# A helical minibinder on a fungal glutathione transferase

The surface we are looking at is a long, mostly hydrophobic stretch formed by helices of a glutathione transferase from Mycosphaerellales. Aromatic rings, prolines and branched aliphatic side chains run down its middle, with threonines and charged residues toward the ends. Our binder covers it with two helices joined by a short loop, 72 residues in all.

Here is the target: MSAAALLPITSTFALPLSIYHIFLQVRVSFKRIASRTSLEASSKPQSEKNDDPLLAAFRAQSNFTENVPLALILAGAVELNGGSKTVLTAALSALVVFRIAHAEYGLMAKGYGGKGRPIGFFGTAGVIVGLAAYGAWLARGN

And here is the starting binder: PPPPLTPEELEELNKAEAAATAFLASAFLEAFDVIGDAVKEQDPEALEEFEKAYKAVSKAMDEFVEAERKKA

Structure prediction before any mutation:
């Protein structure tokens, strides 16, 4: 009945992160249809000189998938080792902000160069490294 | 060869995208509200920090949804 009480902070944040992941996937689908409905029309990367909304949407989805599952694993390890709920809440809240910045204020901005891209990238890296370090610290009994 | 999208088909696609964006943004923010309830129960001291993040995320998401709607 109450098996869902394990990892309450990490599991709760997984919900909006999963919804955002679905949003990123849906956007790729719409951009593919807008590019003349060819499902095999690869997101051909010949347009670094042009804004390509399909390429931007695909990169936003891919970057999320490459980073966020790792961050959630690390947050779960911290939570299982008795990490501070305040630290976890702050770190995971920051993660959500950094992912939105990276995708929406970075890659989806014209020229793929919105300021959200470096902010989101380095912010996400900071969360990942910080959670990994905190988890390792906790595992040493500190 | 498949014909290009008509102006009417492109308009309908843009409307569908804007609607899907608004729905998913609403679901995302509602899920963030659920986090607030969980934080209140699990760690009320973290609630203030969570509310700061919630306000920033809500503002960013509203701006994004409006920007996508205007592109349509």
């Amino acid at each position: 009945m109450s098996a869902a009480a394990l990892l309450p902070i990490t599991s709760t944040f997984a919900l909006p992160l999963s919804i955002y992941h679905i949003f990123l996937q849906v956007r790729v689908s719409f951009k593919r249809i807008a590019s003349r409905t060819s499902l095999e029309a690869s997101s051909k990367p010949q347009s670094e000189k042009n804004d390509d909304p399909l390429l931007a949407a695909f990169r936003a989805q891919s970057n999320f998938t490459e980073n966020v599952p790792l961050a959630l694993i690390l947050a779960g390890a911290v939570e299982l080792n008795g990490g501070s709920k305040t630290v976890l809440t702050a770190a995971l809240s920051a993660l959500v902000v950094f992912r939105i910045a990276h995708a929406e204020y970075g890659l989806m901005a014209k020229g793929y160069g919105g300021k959200g891209r470096p902010i989101g990238f380095f912010g996400t890296a900071g969360v990942i490294v910080g959670l990994a370090a905190y988890g390792a610290w906790l595992a040493r009994g500190n | 060869p498949p014909p290009p999208l008509t102006p009417e088909e492109l308009e309908e696609l843009n409307k569908a995208e804007a609607a899907a964006t608004a729905f998913l943004a609403s679901a995302f923010l509602e899920a963030f509200d659920v986090i607030g309830d969980a934080v209140k129960e699990q760690d009320p001291e973290a609630l203030e920090e969570f509310e700061k993040a919630y306000k920033a995320v809500s503002k960013a998401m509203d701006e994004f949804v409006e920007a996508e709607r205007k592109k349509a």

Every structure and binding effect here is predicted by computation, and none is measured in a laboratory.

At the start, the binder's first helix makes most of the contact, running from target F30 at one end to target P8 and T12 at the other. Each step applies one or two mutations to the running best and compares the variant with it.

## The N-terminal tail

We begin with P4T, and predicted binding is essentially unchanged. Binder P4 sits in the tail before the first helix, where it grazes target R36. Threonine brushes T37 as well, but remains at the fringe of the interface.

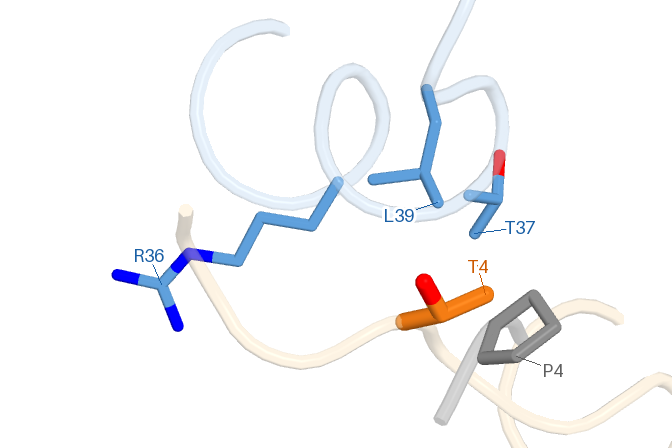
P4T beside target R36, T37 and L39, with the old side chain gray, the new one orange and target residues blue. These views use one predicted model apiece and draw its polar contacts as dashes; the text follows the consensus of the predictions, so the two can differ.

P4D, at the same position, also leaves predicted binding about the same. The light touch on target R36 gives way to a carboxylate near target E40. Like charges repel, but an exposed tail can probably accommodate that. We keep the proline.

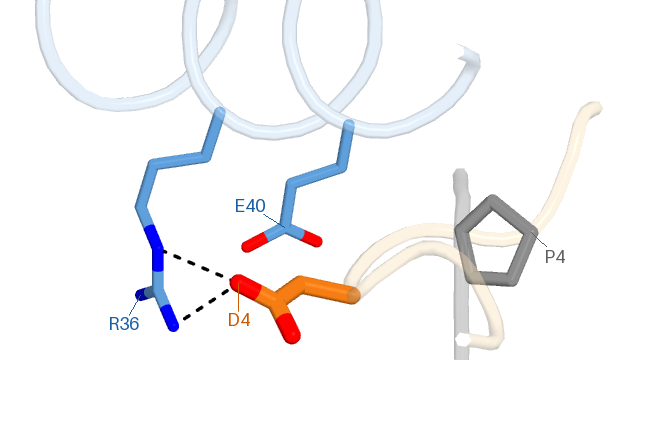
P4D with target R36 and E40.

## The middle of the first helix

Next comes F28A, which reduces predicted binding. Binder F28 lies among target P16, Y20, V96 and I100, bridging two target helices. The alanine variant cannot be placed reliably on the target, so we have no new contacts to read. A methyl group is presumably too short to span this hollow.

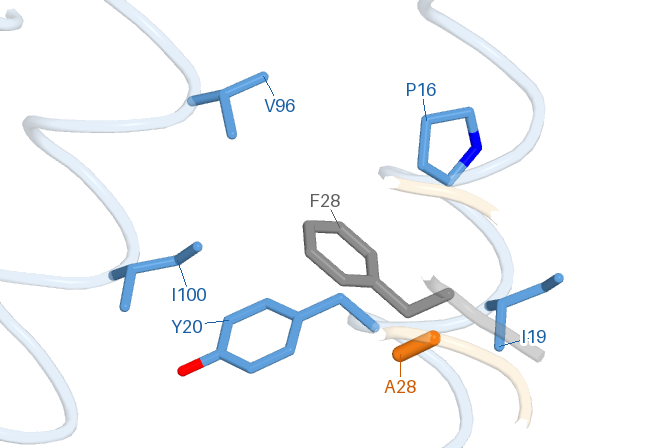
F28A among target P16, I19, Y20, V96 and I100.

What about F28Y? Predicted binding is reduced here too, and again the binder's position is uncertain. Tyrosine keeps the ring and adds a hydroxyl, and the likely cost is burying that polar group near target V96 and I100.

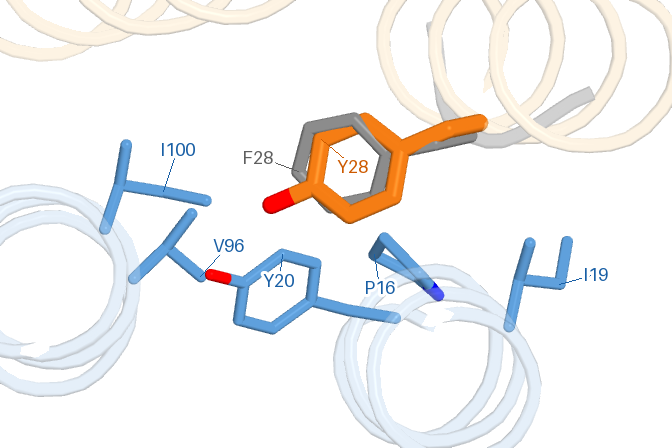
F28Y among target P16, I19, Y20, V96 and I100.

One turn along the helix, F32A reduces predicted binding. The phenylalanine rests against target V96, whereas with alanine no dependable arrangement of the complex emerges. This suggests that position 32 also needs nonpolar bulk, either to cover the target or to support the binder's own fold.

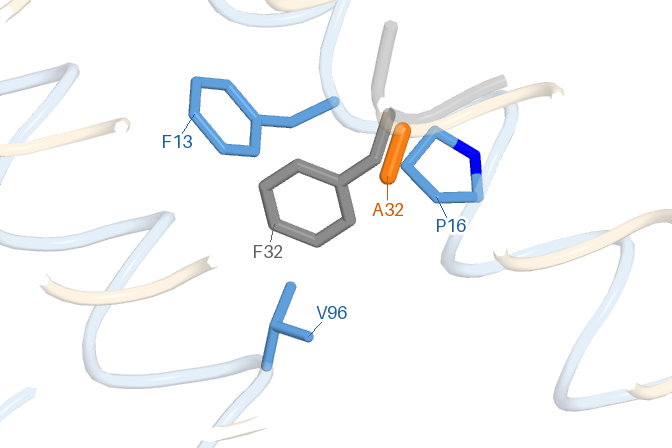
F32A with target F13, P16 and V96.

Back at position 28, F28M leaves predicted binding roughly unchanged. Methionine holds on to target Y20 but gives up the ring's other partners. Meanwhile binder F32 reaches target P16, binder A46 meets target T89, and binder E49 meets target A90. A long nonpolar side chain seems to be an adequate substitute, perhaps helped by those adjustments. The starting design is still the running best.

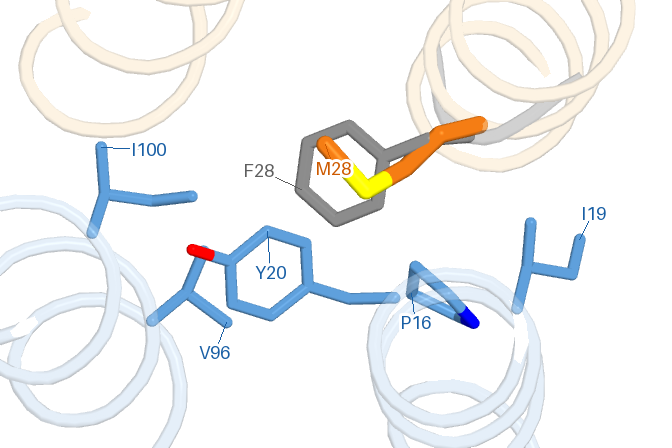
F28M among target P16, I19, Y20, V96 and I100.

## The turn between the helices and the F30 patch

This step pairs D43L with F50L, and predicted binding stays about level. In the binder's loop, D43 lies against target K85 and hydrogen bonds to both the backbone and side chain of T86. Leucine cannot make those bonds and only skims target T89 and S93. On the second helix, position 50 trades target T89 for A90.

The whole binder shifts as well. Its I35 leaves target F13 and P16, while its F32, V39 and Q42 settle against target P16, T12 and K85, respectively. Gains and losses may simply cancel, and neither mutation is kept.

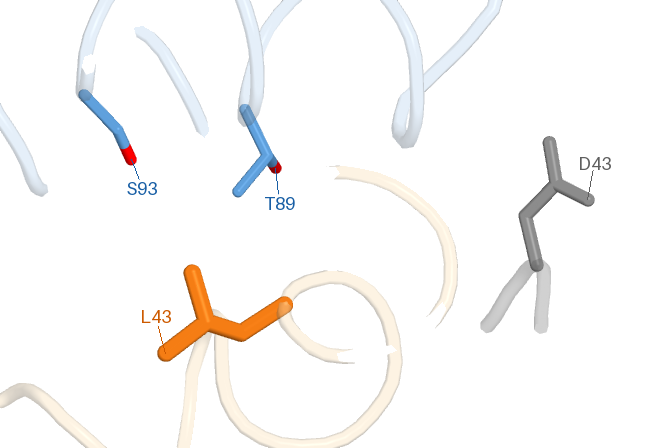
D43L near target T89 and S93, with the old binder overlaid on the new pose.

With L13E and A46P together, predicted binding is reduced. Binder L13, early in the first helix, sits on a nonpolar patch of target F30, I33 and A34. Binder A46, at the start of the second helix, just reaches target K85, T86 and T89. The variant has no trustworthy placement. A charge would suit that patch poorly, and proline could disturb the helix, but we cannot separate the two effects.

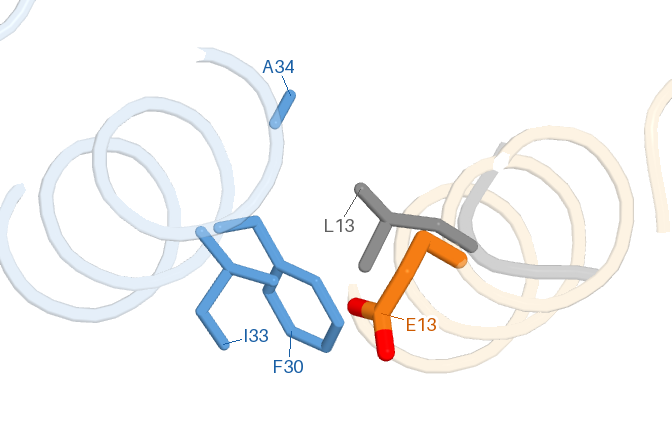
L13E with target F30, I33 and A34.

Now take A46G alone: predicted binding is greatly improved. Locally, little happens, as glycine stays in faint contact with target T86 and T89 and loses the touch on K85. Farther away, binder T21 gains target R27, binder F32 gains target P16 and binder V39 gains target F13, while binder A27 loses target I19.

Glycine's flexibility near the turn may let the helices settle differently, though the contacts do not really explain an effect this large. The G46 variant becomes the running best.

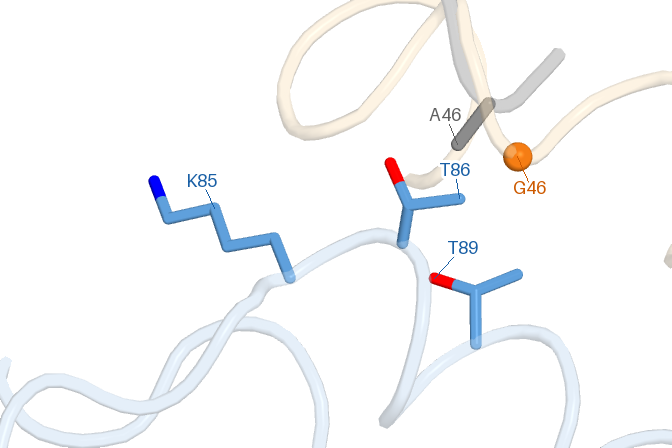
A46G with target K85, T86 and T89.

## The end of the first helix

A38L leaves predicted binding much as it was. Binder A38 only grazes target T12, and leucine extends across P8, I9 and T12. Elsewhere, binder A27 regains target I19, but binder T21 and V39 lose target R27 and F13. The added local contact brings no net benefit, so alanine stays.

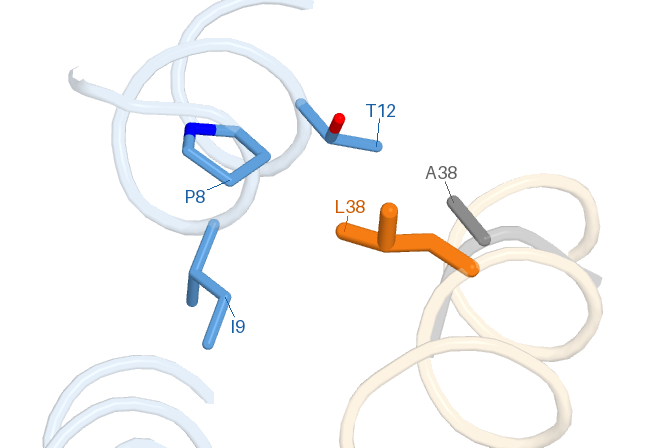
A38L with target P8, I9 and T12.

One turn earlier, I35V improves predicted binding. Valine is a carbon shorter than isoleucine, yet it touches the same target residues, T12, F13 and P16. Binder T21 and V39 come away from target R27 and F13. The smaller side chain may fit this spot more comfortably, but the contacts alone do not show why. We carry V35 forward with G46.

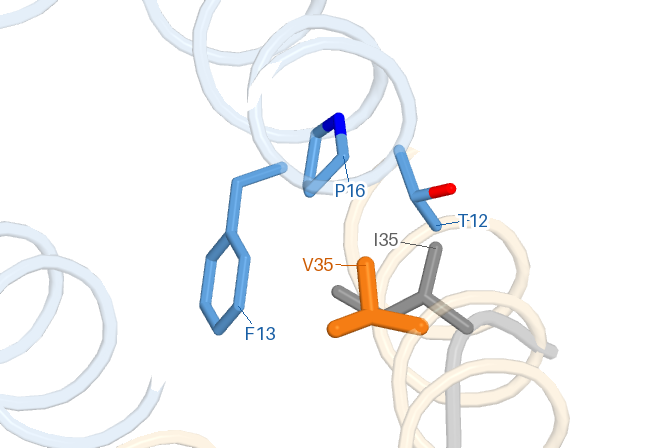
I35V with target T12, F13 and P16.

On this new background we see A38L again, and predicted binding is still effectively unchanged. Alanine now rests properly on target T12, and leucine once more adds P8 and I9. This edge apparently has room for a larger side chain without needing one, and the running best keeps A38.

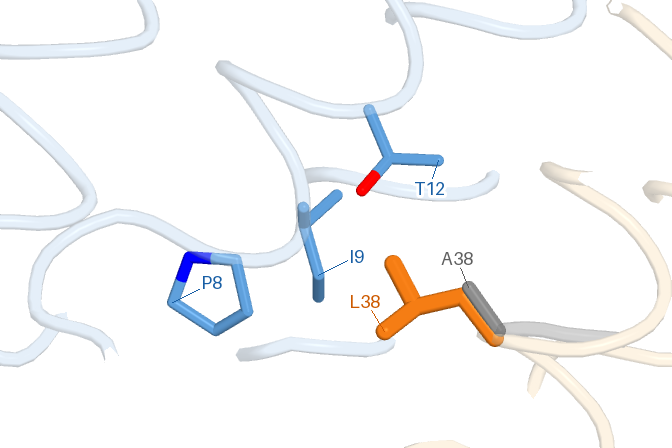
A38L in the V35 background, with target P8, I9 and T12.

## The second helix and the central hydrophobic strip

With M61L, predicted binding is reduced. In the running best, binder M61 reaches from the second helix to target F23 and I100, but leucine makes no consistent contact with the target. Although binder Q42 gains packing against target K85, binder L10, L24 and F28 lose target A34, I22 and V96, respectively. Both side chains are hydrophobic, so the difference probably lies in methionine's longer, unbranched shape. M61 stays.

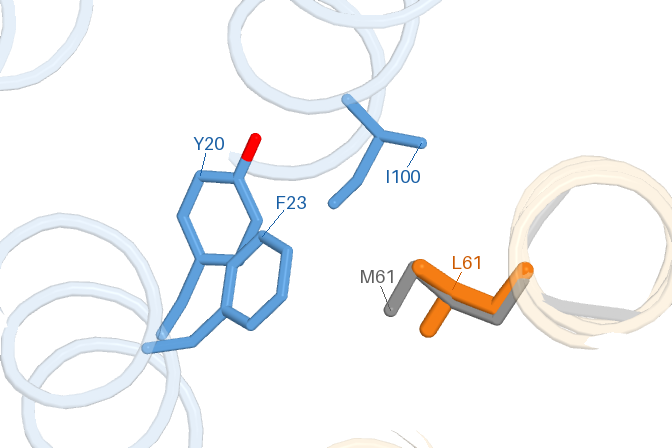
M61L with target Y20, F23 and I100.

The next step combines F32M and F64V, and predicted binding is improved. By now binder F32 touches target F13, P16 and V96, and methionine retains P16 and V96. On the second helix, binder F64 lies against target F23, and valine keeps that partner while adding E104.

Beyond these sites, binder V34 meets target L15, binder E68 forms a salt bridge with target K31, and binder L24 loses target I22. Slimmer side chains may let the helices seat better, but the credit belongs to the pair. Both mutations enter the running best.

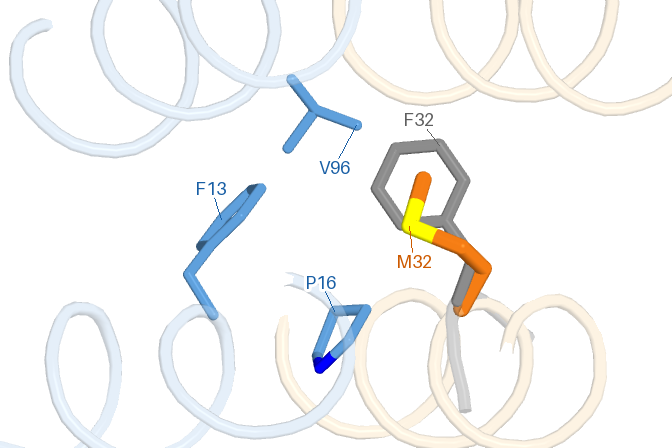
F32M with target F13, P16 and V96.

F50V with V57L, both on the second helix, leaves predicted binding about unchanged. Binder F50 leans on target F13, whereas valine only brushes F13, T89 and S93. At position 57, leucine covers target V96, V97 and I100 just as valine does. Binder E49 and M61 pick up target A90 and I100, while binder M32 and A53 release target V96 and S93. It looks like an even exchange of packing, and we keep F50 and V57.

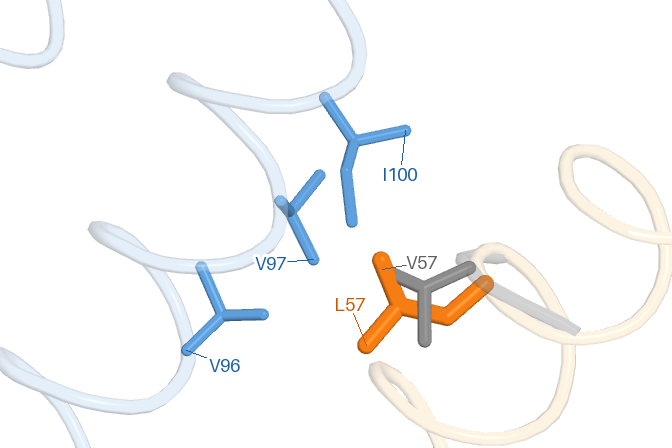
V57L with target V96, V97 and I100.

At the start of that helix, E45R and G46S together make no appreciable difference to predicted binding. Binder E45 hardly reaches target T86, but arginine hydrogen bonds to it. Serine rests on target T89, which glycine only skims, and binder D43 loses its hydrogen bond to that threonine. Since serine is tolerated here, at least alongside R45, size alone is a doubtful explanation for glycine's advantage over alanine. Neither mutation is carried forward.

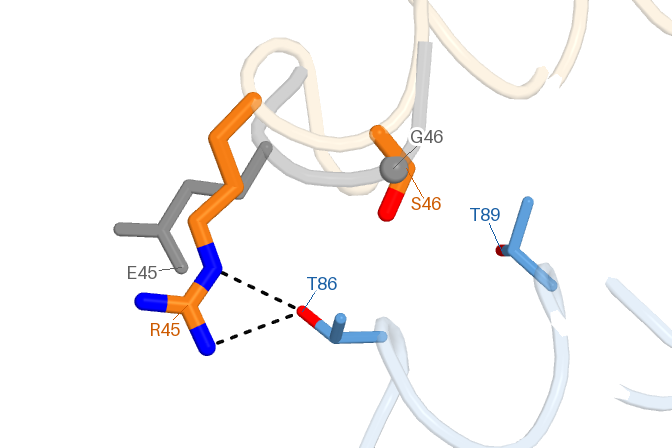
G46S and E45R with target T86 and T89.

Across on the first helix, T21Y and M32Y together greatly reduce predicted binding. Binder T21 touches target F23, and tyrosine adds R27. At position 32, tyrosine keeps methionine's partners, target P16 and V96. Binder M61 gains target I100, but binder V34 loses target L15, and the backbone of binder P3 loses a hydrogen bond to target R36.

These modest changes hardly account for so large a drop. Crowding or a buried hydroxyl could be responsible, and we cannot single out either tyrosine.

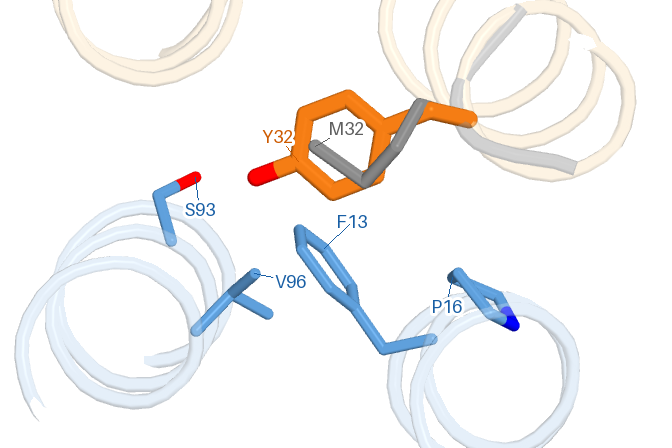
M32Y with target F13, P16, S93 and V96.

## The interface as a whole

The best design in the series carries F32M, I35V, A46G and F64V. Its predicted binding is greatly improved over the start, and its interface is modelled with confidence.

Its sequence is: PPPPLTPEELEELNKAEAAATAFLASAFLEAMDVVGDAVKEQDPEGLEEFEKAYKAVSKAMDEVVEAERKKA

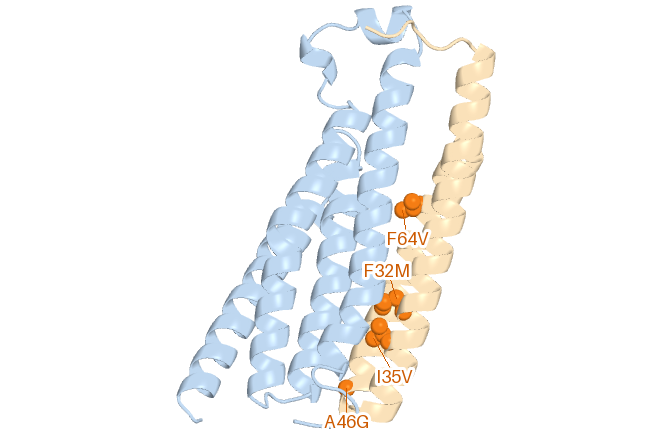
The whole final complex, with the target pale blue, the binder pale orange and the side chains that differ from the start as orange spheres.

So what does this target want from a binder? The predictions favor a continuous nonpolar face with carefully sized side chains. At its center, binder position 28 needs phenylalanine or methionine, directed toward target Y20. Position 32 takes methionine or phenylalanine against target P16 and V96. Valine is preferred to isoleucine at 35, and methionine to leucine at 61. Valine at 64, against target F23, is favored in combination with M32.

Around that center, the best model sets binder L13 on target F30, binder L24 on target F23 and V26, and binder V57 on target V96, V97 and I100. Polar contacts lie toward the ends, where binder D43 bonds to target T86 and T89, binder E17 and E68 pair with target K31, and binder E63 bonds to target Y105. None of these binder positions is tested on its own. Near the turn, the predictions strongly favor glycine over alanine at 46, while the substitutions at 4 and 38 offer little.

They argue against alanine at 28 or 32, tyrosine at 28 and leucine at 61, and against pairing L13E with A46P or T21Y with M32Y. On this surface, predicted binding seems to depend more on how well a side chain fits than on how much of the target it touches.